Scientist: The target is (R)-2-hydroxyglutarate dehydrogenase from Acidaminococcus fermentans: MKVLCYGVRDVELPIFEACNKEFGYDIKCVPDYLNTKETAEMAAGFDAVILRGNCFANKQNLDIYKKLGVKYILTRTAGTDHIDKEYAKELGFPMAFVPRYSPNAIAELAVTQAMMLLRHTAYTTSRTAKKNFKVDAFMFSKEVRNCTVGVVGLGRIGRVAAQIFHGMGATVIGEDVFEIKGIEDYCTQVSLDEVLEKSDIITIHAPYIKENGAVVTRDFLKKMKDGAILVNCARGQLVDTEAVIEAVESGKLGGYGCDVLDGEASVFGKDLEGQKLENPLFEKLVDLYPRVLITPHLGSYTDEAVKNMVEVSYQNLKDLAETGDCPNKIK

The starting nanobody, numbered sequentially rather than by an antibody scheme, is: QLQLVESGGGLVQPGGSLRLSCAASGFTFSSYAMAWVRQPHGKGLEYIATISYSGSTTYYSDSVKGRFTISRDNAKNTLYLQMNSLKPEDTAMYYCARTIYVDSGFTYDYKGQGTQVTVSS

Here is the predicted structure of the unmutated complex.
Amino acid sequence: MKVLCYGVRDVELPIFEACNKEFGYDIKCVPDYLNTKETAEMAAGFDAVILRGNCFANKQNLDIYKKLGVKYILTRTAGTDHIDKEYAKELGFPMAFVPRYSPNAIAELAVTQAMMLLRHTAYTTSRTAKKNFKVDAFMFSKEVRNCTVGVVGLGRIGRVAAQIFHGMGATVIGEDVFEIKGIEDYCTQVSLDEVLEKSDIITIHAPYIKENGAVVTRDFLKKMKDGAILVNCARGQLVDTEAVIEAVESGKLGGYGCDVLDGEASVFGKDLEGQKLENPLFEKLVDLYPRVLITPHLGSYTDEAVKNMVEVSYQNLKDLAETGDCPNKIK
Amino acid sequence: QLQLVESGGGLVQPGGSLRLSCAASGFTFSSYAMAWVRQPHGKGLEYIATISYSGSTTYYSDSVKGRFTISRDNAKNTLYLQMNSLKPEDTAMYYCARTIYVDSGFTYDYKGQGTQVTVSS
Repeated sequence: MKVLCYGVRDVELPIFEACNKEFGYDIKCVPDYLNTKETAEMAAGFDAVILRGNCFANKQNLDIYKKLGVKYILTRTAGTDHIDKEYAKELGFPMAFVPRYSPNAIAELAVTQAMMLLRHTAYTTSRTAKKNFKVDAFMFSKEVRNCTVGVVGLGRIGRVAAQIFHGMGATVIGEDVFEIKGIEDYCTQVSLDEVLEKSDIITIHAPYIKENGAVVTRDFLKKMKDGAILVNCARGQLVDTEAVIEAVESGKLGGYGCDVLDGEASVFGKDLEGQKLENPLFEKLVDLYPRVLITPHLGSYTDEAVKNMVEVSYQNLKDLAETGDCPNKIK
Repeated sequence: QLQLVESGGGLVQPGGSLRLSCAASGFTFSSYAMAWVRQPHGKGLEYIATISYSGSTTYYSDSVKGRFTISRDNAKNTLYLQMNSLKPEDTAMYYCARTIYVDSGFTYDYKGQGTQVTVSS
């Protein structure tokens, strides 16, 4: 079984190789994403591909895969919107994904961004990196134990974020469209309006559901406490970027942190230093540093997350090849 | 025996209003997010609106936003859809649906029998 793995970074290579000892695939890892005709043609002579979220299995690339004789499409992601699932099924591609890899990795990054905004560490350390050790009033901070932290979305990742903030001594409240049982020790489930009204820090961990649209709208932001912190490490489409920029500029938001952007493929993974960004909203977000913190989709860039993504992807391929089915099949 | 029973459909002229109801039984209604979906004749299901388990959060498709209002009464195990400023394009069979989490979001695991809404001069 020959497997082409896209978007593999050098530090991930040992994990791909170690996980393969139990499977024995003939693997090739490339740093390229599936985003052009040329990168689709790299799959010549391969039986299977393992994609990432910035790989686009659109109609053009799926046609190329069919012509080349690619049989299996795997993605080492929880999201599957980068695959034209309807067309892939029409062409007869079995597909599988990784629904769970490390809720801790993503929750930890969200907590980190919130704490950097709360304690002003981006501002402060950027100054000390230039040998300025003067203390000013902007560095004065509220301790997280005196904060209410609101968690929007109480799935696996949101519950881990709630547990971490609870362990730090915060009052934790959360909202979900379903009644969530078994969280009472670390989180009080409340309405979205109560999260907005009471929270000093809000972290977004809801799934993106296209039919529902963005969760963070102008109305959402208007209902937040003045000077509150907002963090989105879930999906870029959950947030109206223009609305967030307006809220930071007016001081309605004291800070905004994100690991995702709607349209992030235009900037993430690229060295654009010294250049004007094509998307003017992204240009504005960058200009708002240090009140806006952007990490370039690093939520799953950890030892445990990569190990789980790779192991599950290899197992999914084995199950599809041996039985025609797997627990993580994209339906 | 889970049941979702829709009512309140009918014939209405453009610009008119209807209020749909859905009586739920056989499950803990107050623990579930609920939705309205519709099926125009000869077409697939179209999402209309979702409401959270407590009723505190609502979502609407762009095609109905500002005209339709989803609500619920957990004491009566009843879901509602207030439909205002109706258009011929709103003609469809309307279904009350229970939602559940799946790996990539949520889906509908039960629909009722539906109630017909016809918007015509």

How does it sit?

Colleague: Every structure and effect here comes from a computed model of the interface, with nothing measured. The nanobody gathers around a target loop, Asp176 to Glu179. Binder Ser31 and Tyr53 form backbone hydrogen bonds with target Glu179 and Val177, respectively, while binder Ala33, Tyr53, Tyr101 and Phe106 surround target Phe178.

Scientist: What about mutating the binder's Thr99 to Asp and Phe106 to Arg?

Colleague: Thr99 grazes target Phe178, and Phe106 rests on Phe178 and Ile209. The mutant ranks worse and cannot be placed reliably. Charges probably suit this greasy patch poorly, though neither mutation can be blamed alone.

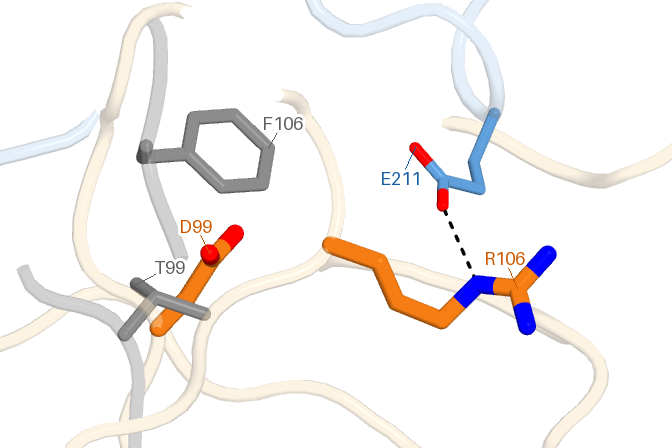
Phe106 to Arg and Thr99 to Asp near target Glu211, old binder overlaid on the new pose, with old side chains gray, new ones orange and target residues blue. In every panel, a dashed line is a polar contact in that particular model; only those that persist from model to model count as bonds in the text.

Scientist: And Ser61 to Arg with Phe106 to Leu?

Colleague: Ser61 only brushes target Glu211, while Phe106 covers that greasy patch. Predicted affinity hardly moves, so the parent sequence stays. Arg61 finds no lasting partner, and Leu106 keeps target Phe178 and Ile209, suggesting another hydrophobic residue can serve.

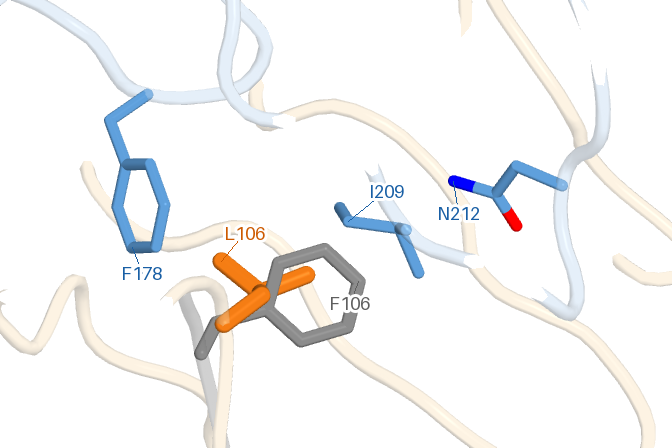
Phe106 to Leu, with target Phe178, Ile209 and Asn212.

Scientist: What does Phe106 to Trp do on the same patch?

Colleague: It is predicted to improve binding and enters the parent sequence. Trp106 retains target Phe178 and Ile209 and adds Val177, so the larger ring plausibly buries more nonpolar surface here.

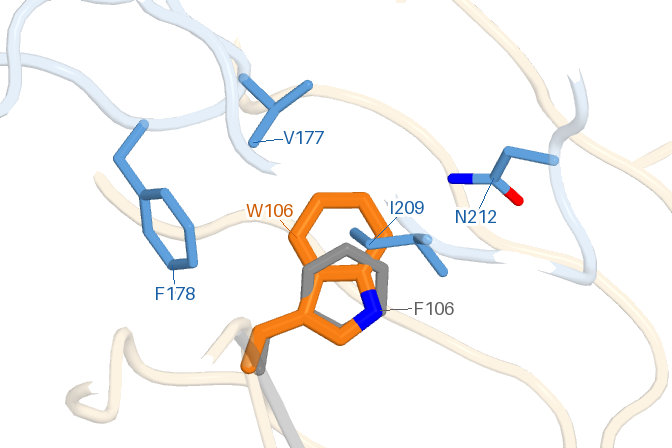
Phe106 to Trp, with target Val177, Phe178 and Ile209.

Scientist: How about Tyr59 to Thr?

Colleague: Tyr59 lies against target Asn212. The predicted effect is negative, and tyrosine stays. Threonine scarcely reaches Asn212, binder Tyr47 loses its hydrogen bond to that residue, and Trp106 leaves target Phe178. A bulky ring at 59 may brace its neighbours.

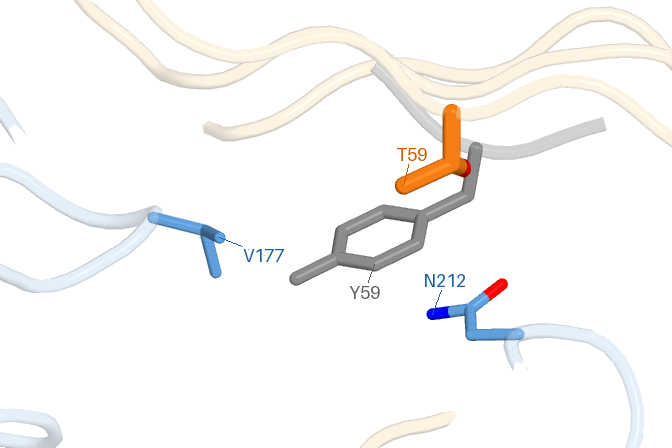
Tyr59 to Thr, with target Val177 and Asn212.

Scientist: Take Tyr101 to Trp together with Trp106 to Arg.

Colleague: Tyr101 hydrogen-bonds to target Asp176 and touches Phe178, while Trp106 spans Val177, Phe178 and Ile209. Predicted affinity falls sharply, and no dependable pose emerges. Lost hydrophobic cover is a possible cause, but this pair cannot separate the mutations.

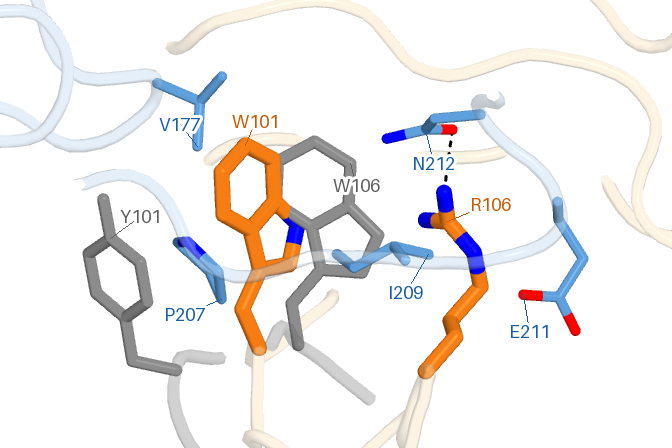
Tyr101 to Trp and Trp106 to Arg, old binder overlaid on the new pose, with target Val177, Pro207 and Ile209.

Scientist: And at those same contacts, Tyr101 to Trp with Trp106 to Lys?

Colleague: That also ranks far worse, with its placement uncertain. Lysine seems no better a substitute for the ring, although Trp101 could contribute.

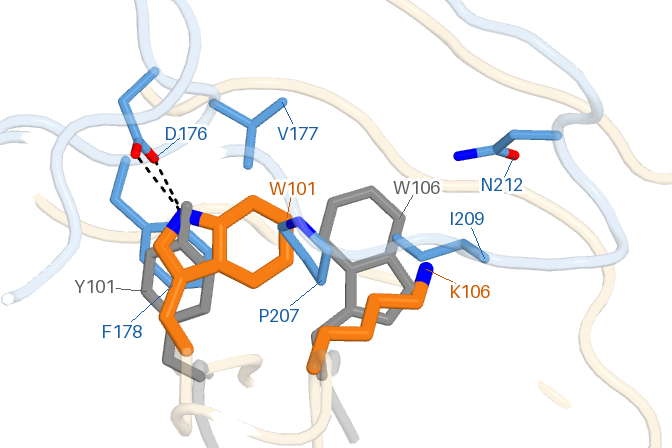
Tyr101 to Trp and Trp106 to Lys, with target Asp176, Phe178 and Ile209.

Scientist: What about Trp106 to Arg alone?

Colleague: Replacing just the ring over target Val177, Phe178 and Ile209 is predicted to impair binding severely. Again there is no trustworthy pose. This mutation is enough to do the damage, probably because nonpolar surface cannot compensate a charge for the water it sheds. The parent sequence keeps Tyr101 and Trp106.

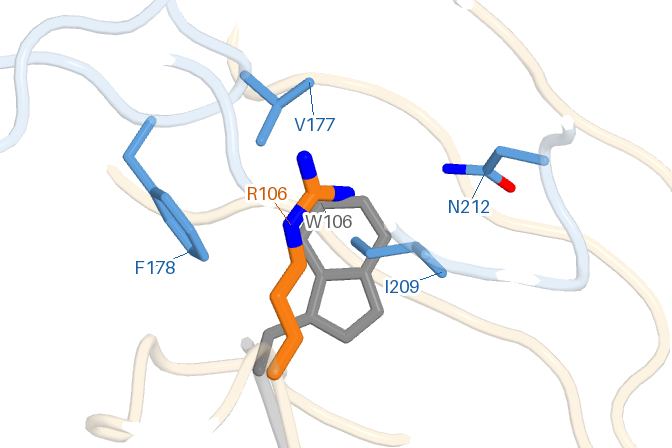
Trp106 to Arg, with target Val177, Phe178 and Ile209.

Scientist: And Tyr101 to Arg?

Colleague: That replaces the hydrogen-bond partner of target Asp176. Predicted affinity rises, and the mutation is carried forward. Arg101 forms a salt bridge with Asp176 and still leans on target Phe178. Arginine probably fits here because its charge has an acidic partner.

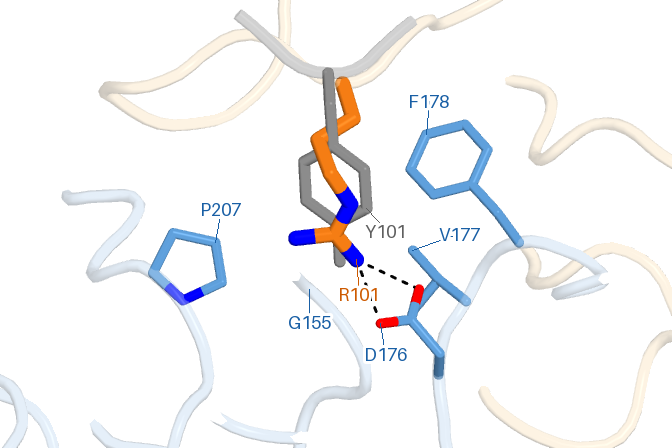
Tyr101 to Arg, with target Asp176 and Phe178.

Scientist: What happens with Arg101 to Tyr, Val102 to Glu and Trp106 to Lys?

Colleague: Arg101 holds that bridge, Val102 has no stable contact, and Trp106 covers the hydrophobic patch. The mutant ranks worse and is set aside. The pose shifts, Tyr101 moves onto the patch and hydrogen-bonds to target Asn212, and neither Glu102 nor Lys106 engages. Losing both bridge and tryptophan likely outweighs the new contacts.

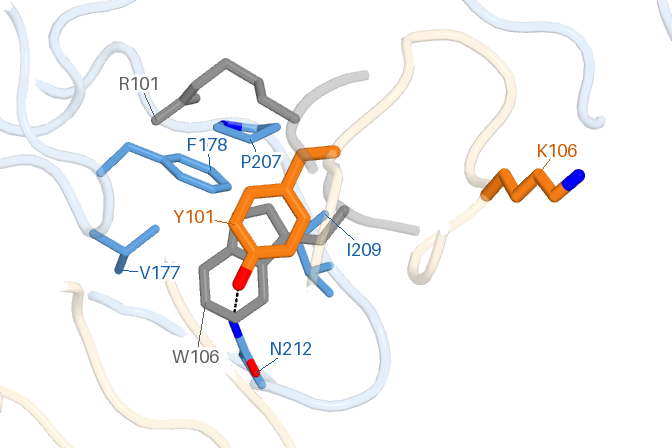
Arg101 to Tyr and Trp106 to Lys, old binder overlaid on the new pose, with target Phe178, Ile209 and Asn212.

Scientist: Consider Thr57 to Arg, Tyr59 to Phe, Val102 to Thr and Ser104 to Tyr.

Colleague: Thr57 skims target Glu175 and Leu192, Tyr59 meets Asn212, Val102 is unengaged, and Ser104 skims Pro207 and Tyr208. The predicted effect is positive, so all four join the parent sequence. Arg57 bridges to target Glu175 and lies against Leu192, Phe59 adds Val177, and Tyr104 reaches target Ala78 and Gly79. Thr102 stays free. The salt bridge may help, but its share is unknown.

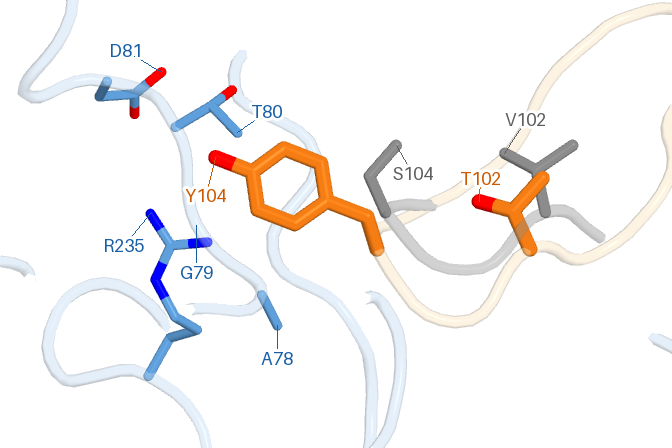
Ser104 to Tyr and Val102 to Thr, with target Ala78, Gly79 and Thr80.

Scientist: And Phe59 to Trp, Tyr104 to Glu and Trp106 to Phe?

Colleague: Phe59 touches target Val177 and Asn212, Tyr104 touches target Ala78 and Gly79, and Trp106 sits on the patch. This mutant ranks better and becomes the parent sequence. Trp59 and Phe106 keep their predecessors' partners, while Glu104 lies against target Phe97. These contacts do not explain the gain.

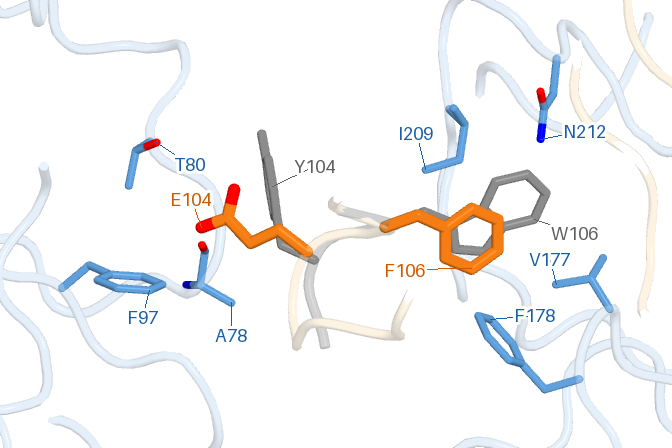
Trp106 to Phe and Tyr104 to Glu, with target Ala78, Phe97, Phe178 and Ile209.

Scientist: What of Ser56 to Thr, Arg98 to Lys and Phe106 to Trp?

Colleague: Only Phe106 has steady target contacts, with Val177, Phe178 and Ile209. Predicted affinity rises slightly, and all three are kept. Thr56 and Lys98 remain unengaged, Trp106 holds Phe178 and Ile209 without Val177, and binder Tyr32 gains Phe178. Closer packing around that ring might account for the small difference.

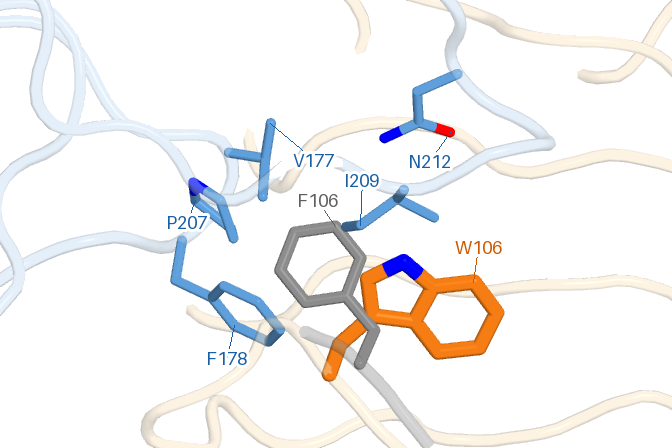
Phe106 to Trp, with target Val177, Phe178, Pro207 and Ile209.

Scientist: How do Thr28 to Asp, Lys98 to Arg and Trp106 to Tyr fare?

Colleague: Thr28 and Lys98 have no regular partners, and Trp106 rests on target Phe178 and Ile209. The ranking is about level, leaving the parent sequence unchanged. Tyr106 adds target Val177 and Pro207, while Asp28 bridges to Lys181 but approaches the like-charged Glu179. Binder Asp103 also loses a bridge to target Arg156, so gains and losses may cancel.

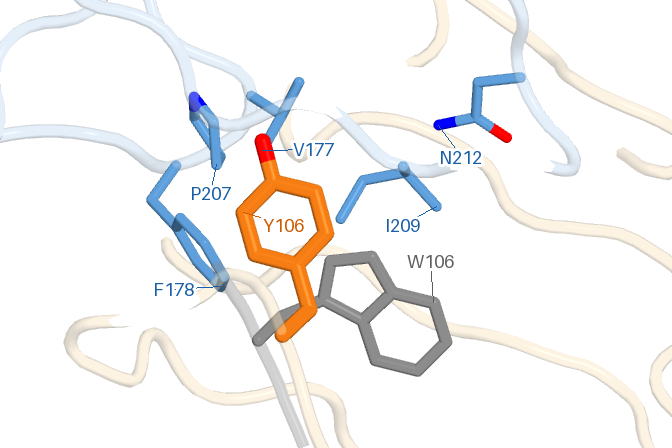
Trp106 to Tyr, with target Val177, Phe178, Pro207 and Ile209.

Scientist: And just Thr28 to Asp with Trp106 to Tyr?

Colleague: From the same starting contacts, the predicted effect is again neutral, and neither is kept. Both new residues find the same partners as in the previous mutant, suggesting that lysine versus arginine at binder position 98 matters little.

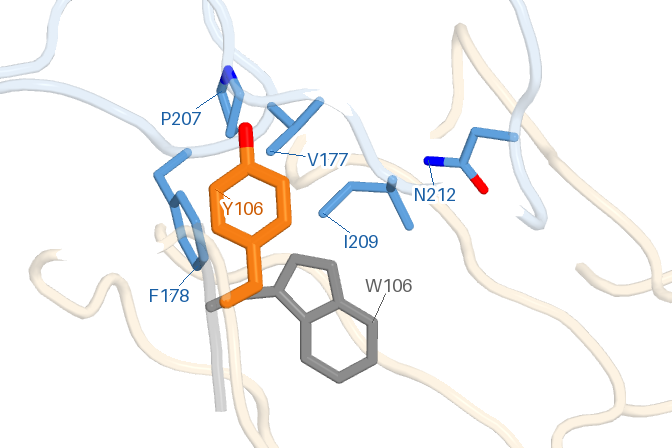
Trp106 to Tyr, with target Phe178, Pro207, Ile209 and Asn212.

Scientist: What about Tyr53 to Lys, Trp59 to Asn and Arg101 to Ile?

Colleague: Tyr53 lies along target Val177 to Glu179, Trp59 touches Val177 and Asn212, and Arg101 pairs with Asp176. The mutant ranks far worse and is dropped. It has no credible pose, probably because two rings and a salt bridge disappear together.

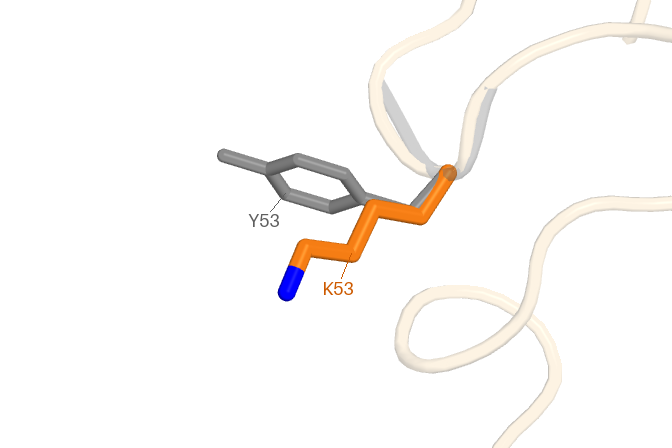
Tyr53 to Lys, old binder overlaid on the new pose, with no target residue near enough to draw.

Scientist: And Asp103 to Pro?

Colleague: Asp103 forms salt bridges with target Arg100 and Arg156. Predicted affinity is essentially unchanged, so the parent sequence stands. Pro103 merely grazes target Pro99 and Arg100. Perhaps those bridges add little, or a stiffer loop offsets their loss.

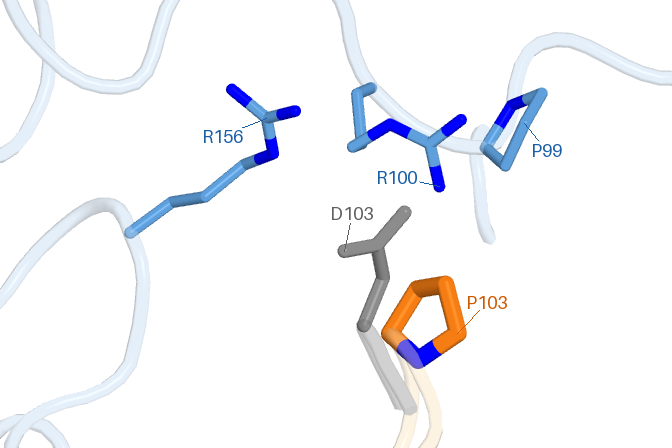
Asp103 to Pro, with target Pro99, Arg100 and Arg156.

Scientist: What about Asp103 to Pro with Trp106 to Tyr?

Colleague: Asp103 has those bridges, and Trp106 covers target Phe178 and Ile209. The pair is predicted to improve binding slightly and is kept. Pro103 settles against target Pro99, and Tyr106 spans target Val177, Phe178, Pro207 and Ile209. Neither mutation gave a gain in its earlier settings, so the benefit may depend on combining them.

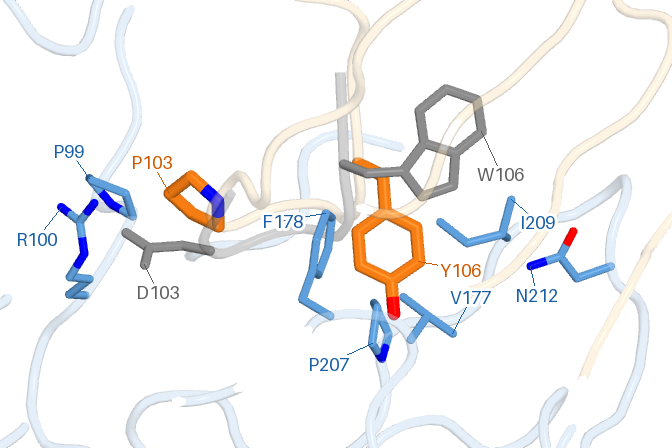
Trp106 to Tyr and Asp103 to Pro, with target Pro99, Val177, Phe178, Pro207 and Ile209.

Scientist: Which design ranks best overall?

Colleague: That one, which ranks far better than the start and has a confidently predicted interface: QLQLVESGGGLVQPGGSLRLSCAASGFTFSSYAMAWVRQPHGKGLEYIATISYSGTRTWYSDSVKGRFTISRDNAKNTLYLQMNSLKPEDTAMYYCAKTIRTPEGYTYDYKGQGTQVTVSS

It carries Thr56, Arg57, Trp59, Lys98, Arg101, Thr102, Pro103, Glu104 and Tyr106, with Glu104 now hydrogen-bonded to target Thr80.

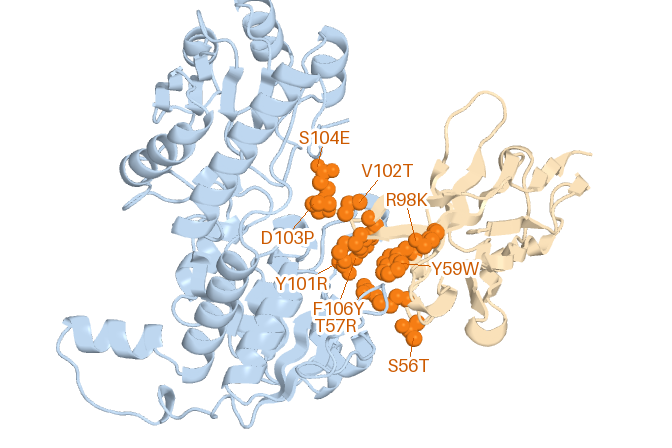
The whole final complex, target pale blue and binder pale orange, with side chains that differ from the start as orange spheres.

Scientist: So what does this target want from a binder?

Colleague: The predictions favor enclosing target Val177 and Phe178, with binder Ser31 and Tyr53 holding the loop's backbone. They favor an aromatic residue at binder position 106, over target Phe178 and Ile209, and a large ring at 59, against Asn212. Arginine suits position 101, facing target Asp176, and perhaps 57, facing Glu175, though that mutation is never isolated. Binder positions 98 and 103 look more forgiving. The things to avoid are a positive charge at 106, a small polar residue at 59, and stripping the rings at 53 and 59 along with the salt bridge at 101.